The starting design was a 64-residue minibinder of three helices, and it had no well-defined place on its target, a periplasmic heavy metal sensor from Bacteroidota.

Target sequence: MIFMNCYKIKMKRLIFTMIILVMAGVGAMNGQGQGQGFGQGAIQPDGEKLTAYKIAFFTKNLELTSAEAEKFWPLYNDYSARKNKLLADRLSTMRYASQNEANMSEGELASTADKLAKSFADEAEMVVSFNESLKAVLSPKKIIRLYQVENQYKQQLLRELNQRRQGTGQPGMRGRGGQTG

Starting design: MEPMEVLKQFQDYAINSPLPDSYDFGKDLAEYVKENPNLTDEEKKLARGVSMDASMRLEIYLNQ

Predicted complex (target, then binder):
């Protein structure tokens, strides 16, 4: 049991590390229309609920006044959309490389690794630029709180995923491929 | 069932399931890989791709 938990933790970290450090080339696939399927579709019930939930969570935990919220949300939505596109492009680059590495030249692999590294630099620049834009809208204390609230929000989503798994037990999804005889 | 067939079922599920379910799926795949240490190189490659797909979907979910 303890050994299995350590293995699962290592696998999660290896998966995240492999996404961050190892694979390149999948960004070319983001030029396809399939990018619209990564959480950006028109109207999806879960997407609408998650968006409304996020707005309520941030507004409450940042204690945004009406005036602050009016200026904050356009800036945050623009930042979030660009960051999510960058993330989707990075992950698609990693996926493509993972699926095609045997058919990629050393030059293509090296170029792809460079693209992945640049993606992290571009993300950091987006955060710095966003932080500058917030100075006209929020106090420094609330800007710091925003970064804390983003982390708290991710932890809340993780708790809800774990509660769903514990509360529903192991429905047939896990046994679907293993039910023989 | 042959490991390649099992891993292709994992792949199909990782691609087609709703985003929240990908988290549970990644845990099950990790366990399968641990319990089957003699996978071929091709099977290991497929398992890594499926793990990456599951992680990608989780990361997108957490950043929505």
């Amino acid at each position: 049991m303890i050994f299995m938990n350590c293995y699962k933790i290592k696998m999660k970290r290896l998966i995240f590390t492999m996404i961050i450090l190892v694979m390149a080339g999948v960004g070319a696939m983001n030029g396809q229309g399939q990018g619209q399927g990564f959480g950006q579709g028109a109207i999806q019930p879960d997407g609408e609920k998650l968006t409304a939930y996020k707005i309520a969570f941030f507004t409450k935990n940042l204690e945004l006044t009406s005036a602050e919220a009016e200026k904050f949300w356009p800036l945050y939505n623009d930042y979030s959309a660009r960051k999510n596109k960058l993330l989707a492009d990075r992950l698609s680059t990693m996926r493509y490389a993972s699926q095609n590495e045997a058919n990629m030249s050393e030059g293509e692999l090296a170029s792809t690794a460079d693209k992945l590294a640049k993606s992290f630099a571009d993300e950091a620049e987006m955060v710095v630029s966003f932080n500058e834009s917030l100075k006209a809208v929020l106090s420094p204390k609330k800007i710091i709180r925003l970064y804390q609230v983003e982390n708290q929000y991710k932890q809340q989503l993780l708790r809800e995923l774990n509660q769903r798994r514990q509360g529903t037990g192991q429905p047939g999804m896990r046994g679907r491929g293993g039910q023989t005889g | 069932m042959e490991p390649m067939e099992v891993l292709k079922q994992f792949q199909d599920y990782a691609i087609n399931s709703p985003l929240p379910d990908s988290y549970d799926f990644g845990k099950d795949l990790a366990e399968y890989v641990k319990e089957n240490p003699n996978l071929t190189d091709e099977e290991k490659k497929l398992a890594r791709g499926v793990s990456m797909d599951a992680s990608m979907r989780l990361e997108i979910y957490l950043n929505q």

All structures and effects on binding described here were computed, not measured. Each step made a substitution in the best design so far, called the baseline.

## Step 1: position 59

The variant changing glutamate 59 to aspartate was predicted to bind more weakly than the baseline. This shortened an acidic side chain in helix 3, but neither version docked reliably, so contacts could not explain the loss.

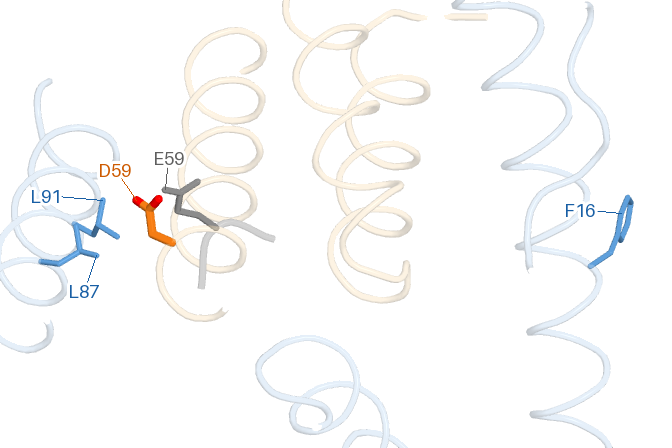
Glutamate 59 (gray) to aspartate (orange), with target Phe16, Leu87 and Leu91 in blue. Only one of the repeated predictions is pictured each time, with dashes for its possible hydrogen bonds; the text counts only contacts that most of the models share.

## Step 2: position 63

With asparagine 63 to serine, predicted binding stayed about level. The smaller polar residue at the end of helix 3 left the binder's placement uncertain.

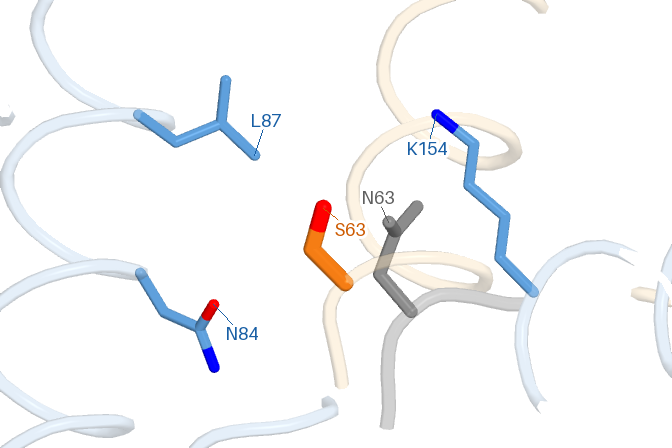
Asparagine 63 to serine, with target Asn84, Leu87 and Lys154.

## Step 3: position 51

The binder bearing serine 51 to histidine was modelled to engage the target about as tightly as the baseline. Adding a ring to helix 3 produced no dependable docking.

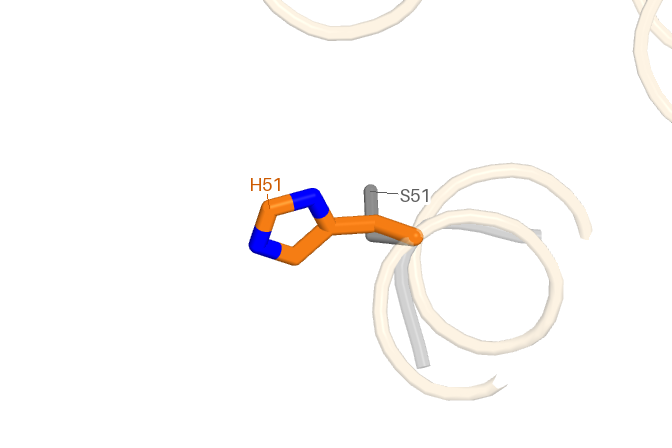
Serine 51 to histidine, overlaid, with no target residue close enough to draw.

## Step 4: position 34

For lysine 34 to leucine, predicted binding suffered. Helix 2 traded a charge for a hydrophobic group, but neither model offered trustworthy contacts to interpret.

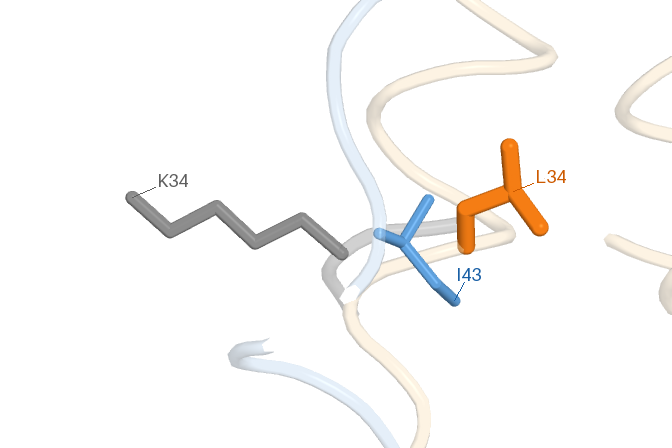
Lysine 34 to leucine, overlaid, with target Ile43.

## Step 5: position 62

Changing leucine 62 to glutamate was expected to give weaker binding. A charge may have been unwelcome at this hydrophobic spot on helix 3, though placement was unresolved in both versions. The starting design remained the baseline.

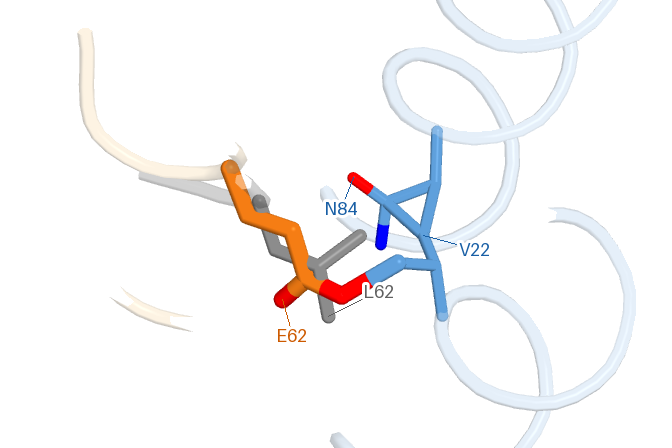
Leucine 62 to glutamate, overlaid, with target Val22 and Asn84.

## Step 6: position 13

With tyrosine 13 to glutamate, predicted binding went up, and this variant became the baseline. The binder now took a defined position, although Glu13, in helix 1, made no consistent target contact. The added negative charge may have suited the arginine-rich site.

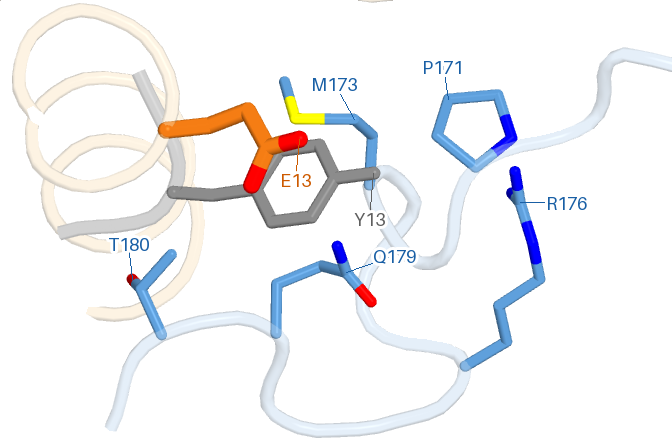
Tyrosine 13 to glutamate, with target Pro171, Met173 and Arg176.

## Step 7: position 60

The binder bearing isoleucine 60 to glutamine was predicted to hold the target less tightly. From helix 3, the isoleucine had nestled against target Ile19, Val22, Phe38, Leu87 and Ala88. With glutamine the docking became uncertain again, probably because a polar amide matched that hydrophobic patch poorly.

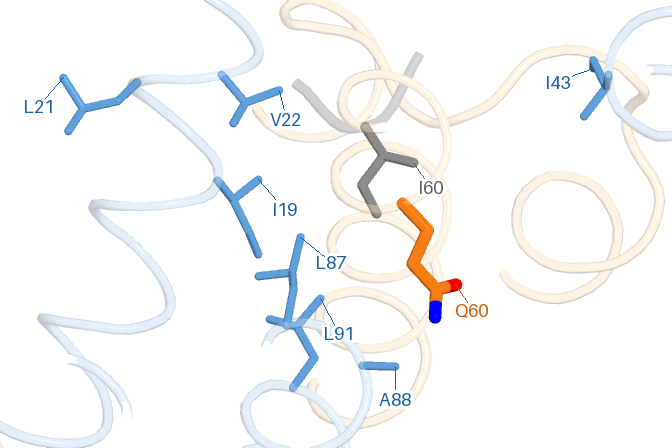
Isoleucine 60 to glutamine, with target Ile19, Val22, Leu87 and Ala88.

## Step 8: position 23

For tyrosine 23 to isoleucine, computed binding was essentially unaffected. This helix 2 residue kept its contact with target Leu161 but lost a hydrogen bond to Asn162. The binder shifted, bringing its Lys27 near the similarly charged target Arg165, at no evident net cost.

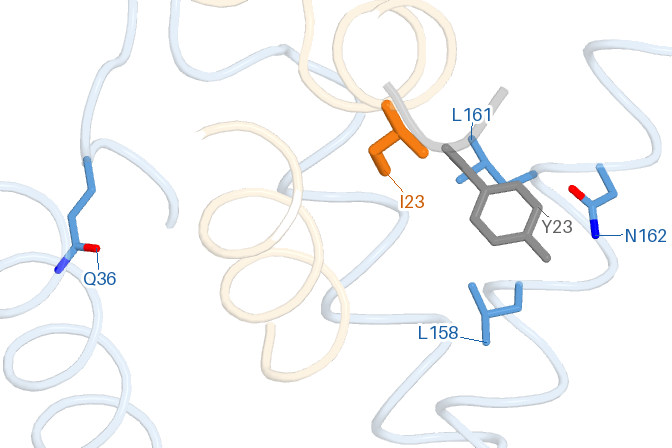
Tyrosine 23 to isoleucine, with target Leu158, Leu161 and Asn162.

## Step 9: position 2

The variant changing glutamate 2 to threonine was predicted to bind more strongly and was carried forward. The binder moved, but neither residue at this loop position held a lasting target contact, leaving the gain unexplained.

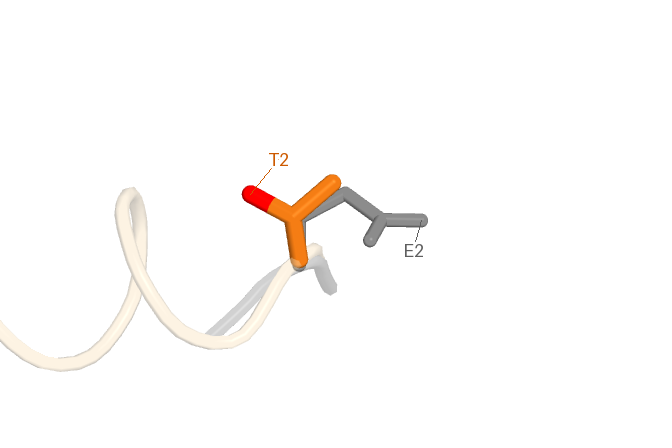
Glutamate 2 to threonine, overlaid, with no target residue close enough to draw.

## Step 10: position 53

With aspartate 53 to glutamate, predicted binding rose sharply, giving a new baseline. Both acids formed a salt bridge from helix 3 to target Arg95, and the longer one may have let the binder settle better around that link. Binder Tyr23 and Asn63 gained contacts with target Arg165 and Lys83, respectively. Meanwhile, binder Pro20 left target Arg164, binder Tyr61 left target Leu157, and binder Asp24 lost a backbone hydrogen bond to Arg165.

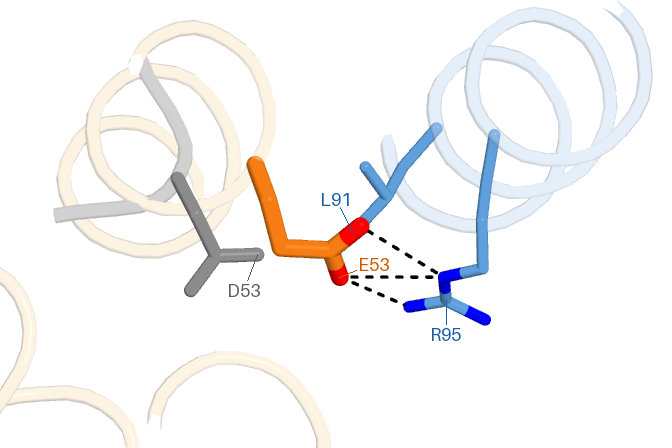
Aspartate 53 to glutamate, with target Leu91 and Arg95.

## Step 11: position 36

The binder bearing asparagine 36 to tyrosine was modelled to engage about as tightly as the baseline. The loop asparagine had no regular target partner, and the ring only grazed the target's tail, Gly178 to Gly181, apparently too lightly to matter.

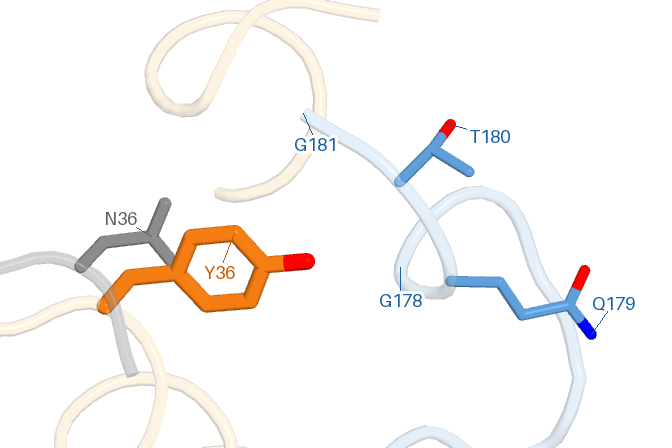
Asparagine 36 to tyrosine, with target Gly178, Gln179, Thr180 and Gly181.

## Step 12: position 6

For valine 6 to alanine, predicted binding hardly changed. Neither side chain at this helix 1 position kept contact with the target. A new salt bridge between binder Glu31 and target Arg165 brought no apparent net benefit.

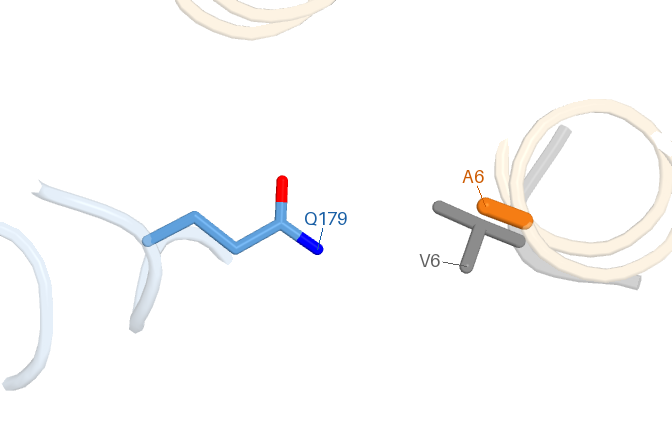
Valine 6 to alanine, with target Gln179.

## Step 13: position 32

Changing tyrosine 32 to tryptophan was expected to leave binding on par with the baseline. Unlike tyrosine, the larger ring reached from helix 2 to target Gly178. Binder Pro20 gained a backbone hydrogen bond to target Arg164, and binder Glu31 paired with target Arg165, so extra contacts alone did not ensure a better design.

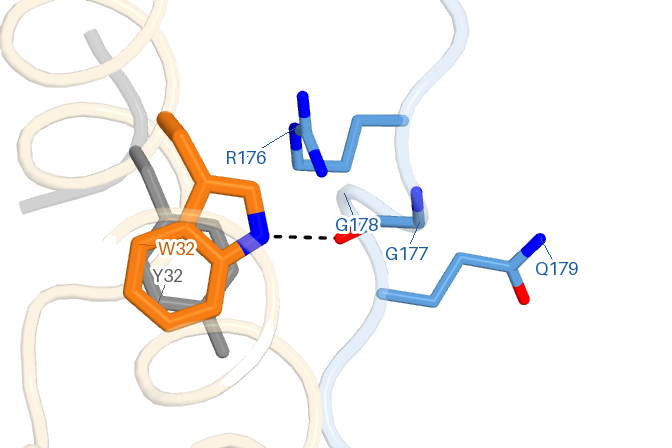
Tyrosine 32 to tryptophan, with target Arg176, Gly177, Gly178 and Gln179.

## Step 14: position 27

With lysine 27 to aspartate, predicted binding fell steeply. The helix 2 lysine had rested against target Arg165, and aspartate added a salt bridge to that contact. However, the binder shifted and its Tyr23 lost packing against target Asn162 and Arg165. That rearrangement may have outweighed the attractive charge pair.

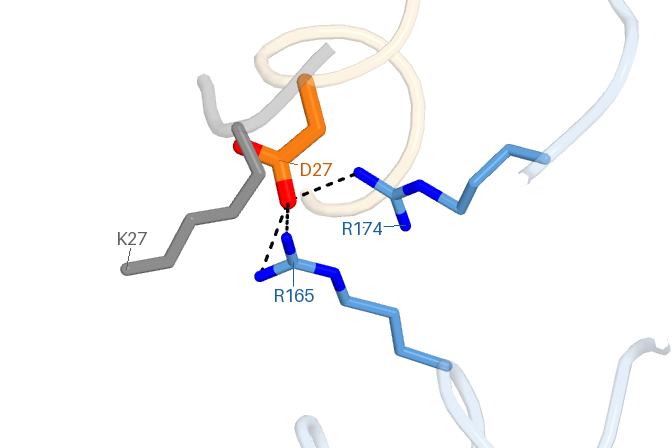
Lysine 27 to aspartate, with target Arg165 and Arg174.

## Step 15: position 28

The binder bearing aspartate 28 to isoleucine was predicted to engage far less tightly. Aspartate had formed a salt bridge with target Arg165 and a hydrogen bond to the Gly172 backbone. Isoleucine could make neither and merely brushed target Tyr7. Binder Tyr23 and Lys27 also lost contacts, suggesting that the acid had anchored helix 2.

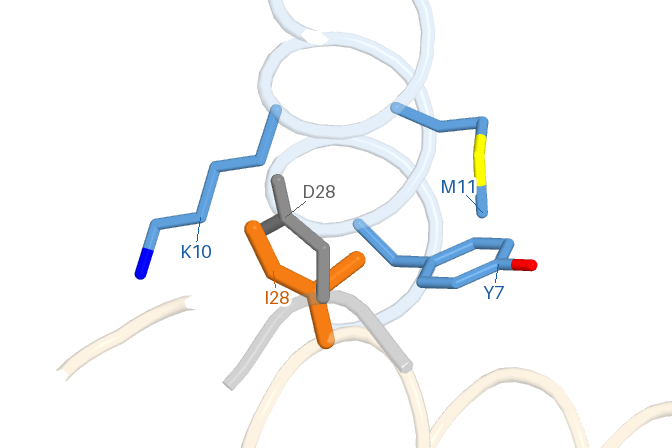
Aspartate 28 to isoleucine, overlaid, with target Tyr7, Lys10 and Met11.

## Step 16: position 23

For tyrosine 23 to leucine, computed binding suffered badly. Leucine still met target Leu161 and Arg165 but gave up Leu158 and the hydrogen bond to Asn162, while binder Asp28 lost its salt bridge. Isoleucine had been tolerated here in an earlier baseline, so the tyrosine may have mattered more once its contacts broadened, or the two replacements may have fitted differently.

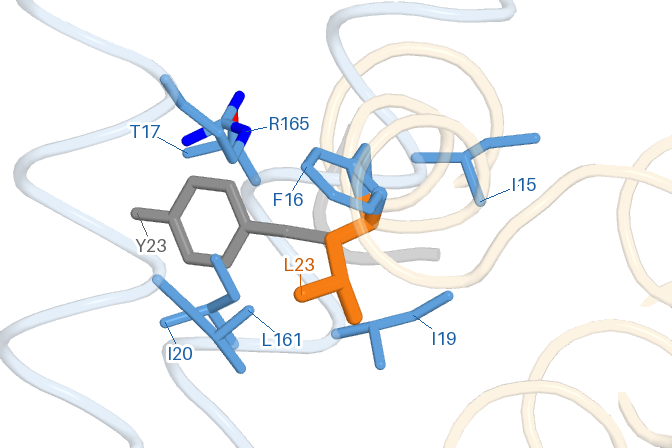
Tyrosine 23 to leucine, overlaid, with target residues including Phe16, Leu161 and Arg165.

## Step 17: position 24

The variant changing aspartate 24 to serine was predicted to bind much like the baseline. Hydrogen bonds replaced this helix 2 residue's salt bridge to target Arg165 and presumably compensated, even though binder Tyr23 slipped off that arginine.

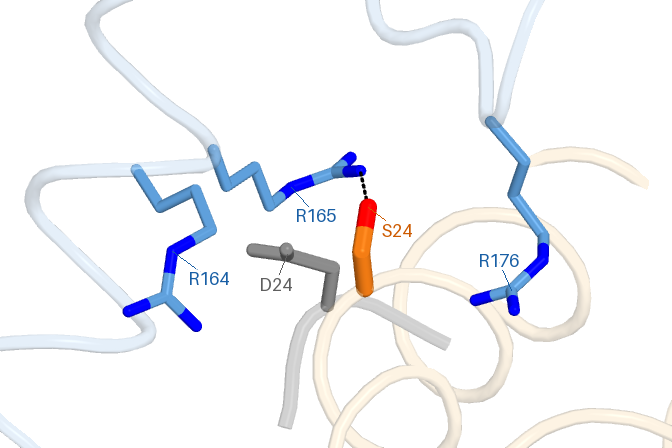
Aspartate 24 to serine, with target Arg164, Arg165 and Arg176.

## Step 18: position 61

With tyrosine 61 to isoleucine, predicted binding dropped greatly. The helix 3 tyrosine had lain against target Leu50 and Leu161 and hydrogen-bonded to the Ala42 backbone, whereas isoleucine only skimmed Leu157. Losing the ring's reach and its hydroxyl probably cost more than new contacts at binder Glu31 and Glu53 returned.

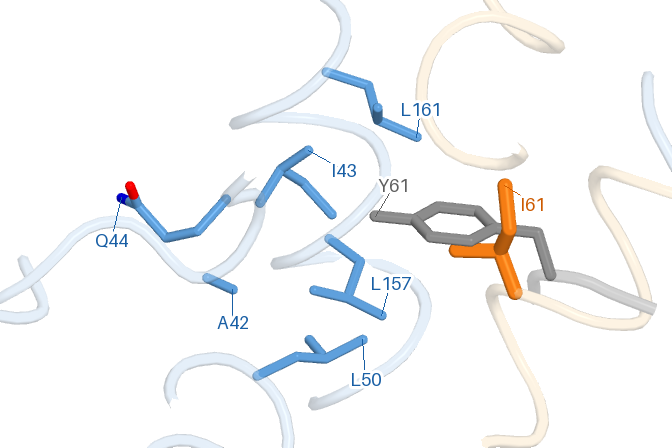
Tyrosine 61 to isoleucine, with target Ala42, Leu50, Leu157 and Leu161.

## The resulting design

The best design, from step 10, combined tyrosine 13 to glutamate, glutamate 2 to threonine and aspartate 53 to glutamate. It was predicted to bind far better than the start, with a confidently modelled interface.

Final design: MTPMEVLKQFQDEAINSPLPDSYDFGKDLAEYVKENPNLTDEEKKLARGVSMEASMRLEIYLNQ

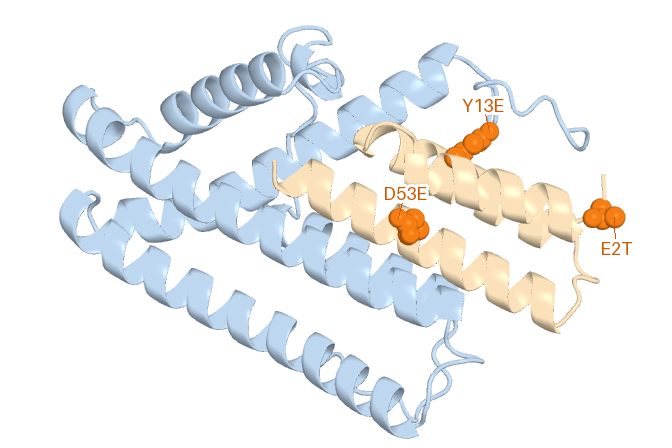
The final complex, with the target pale blue, the binder pale orange and the substituted side chains as orange spheres.

The predictions favored acidic binder residues facing the target's arginines: Glu13 at Arg176, Asp21 at Arg164 and Arg174, Asp28 at Arg165, and Glu53 at Arg95, where glutamate far outdid aspartate. Asp21 was never varied, and position 24 accepted a hydrogen-bonding serine. Away from the interface, threonine was preferred to glutamate at position 2.

They also favored a hydrophobic face on helix 3, with binder Met56 and Ile60 on the target patch around Leu87, Leu91 and Met94, and binder Leu62 against target Leu157 and Leu158. Tyrosines at binder positions 23 and 61 supplied both packing and hydrogen bonds. The models argued against aliphatic replacements for those tyrosines in the final interface, polar or charged residues at 60 and 62, and a hydrophobic residue at 28. Aspartate at 27 was also strongly disfavored, a sign that added acid suited this target only when the surrounding fit survived.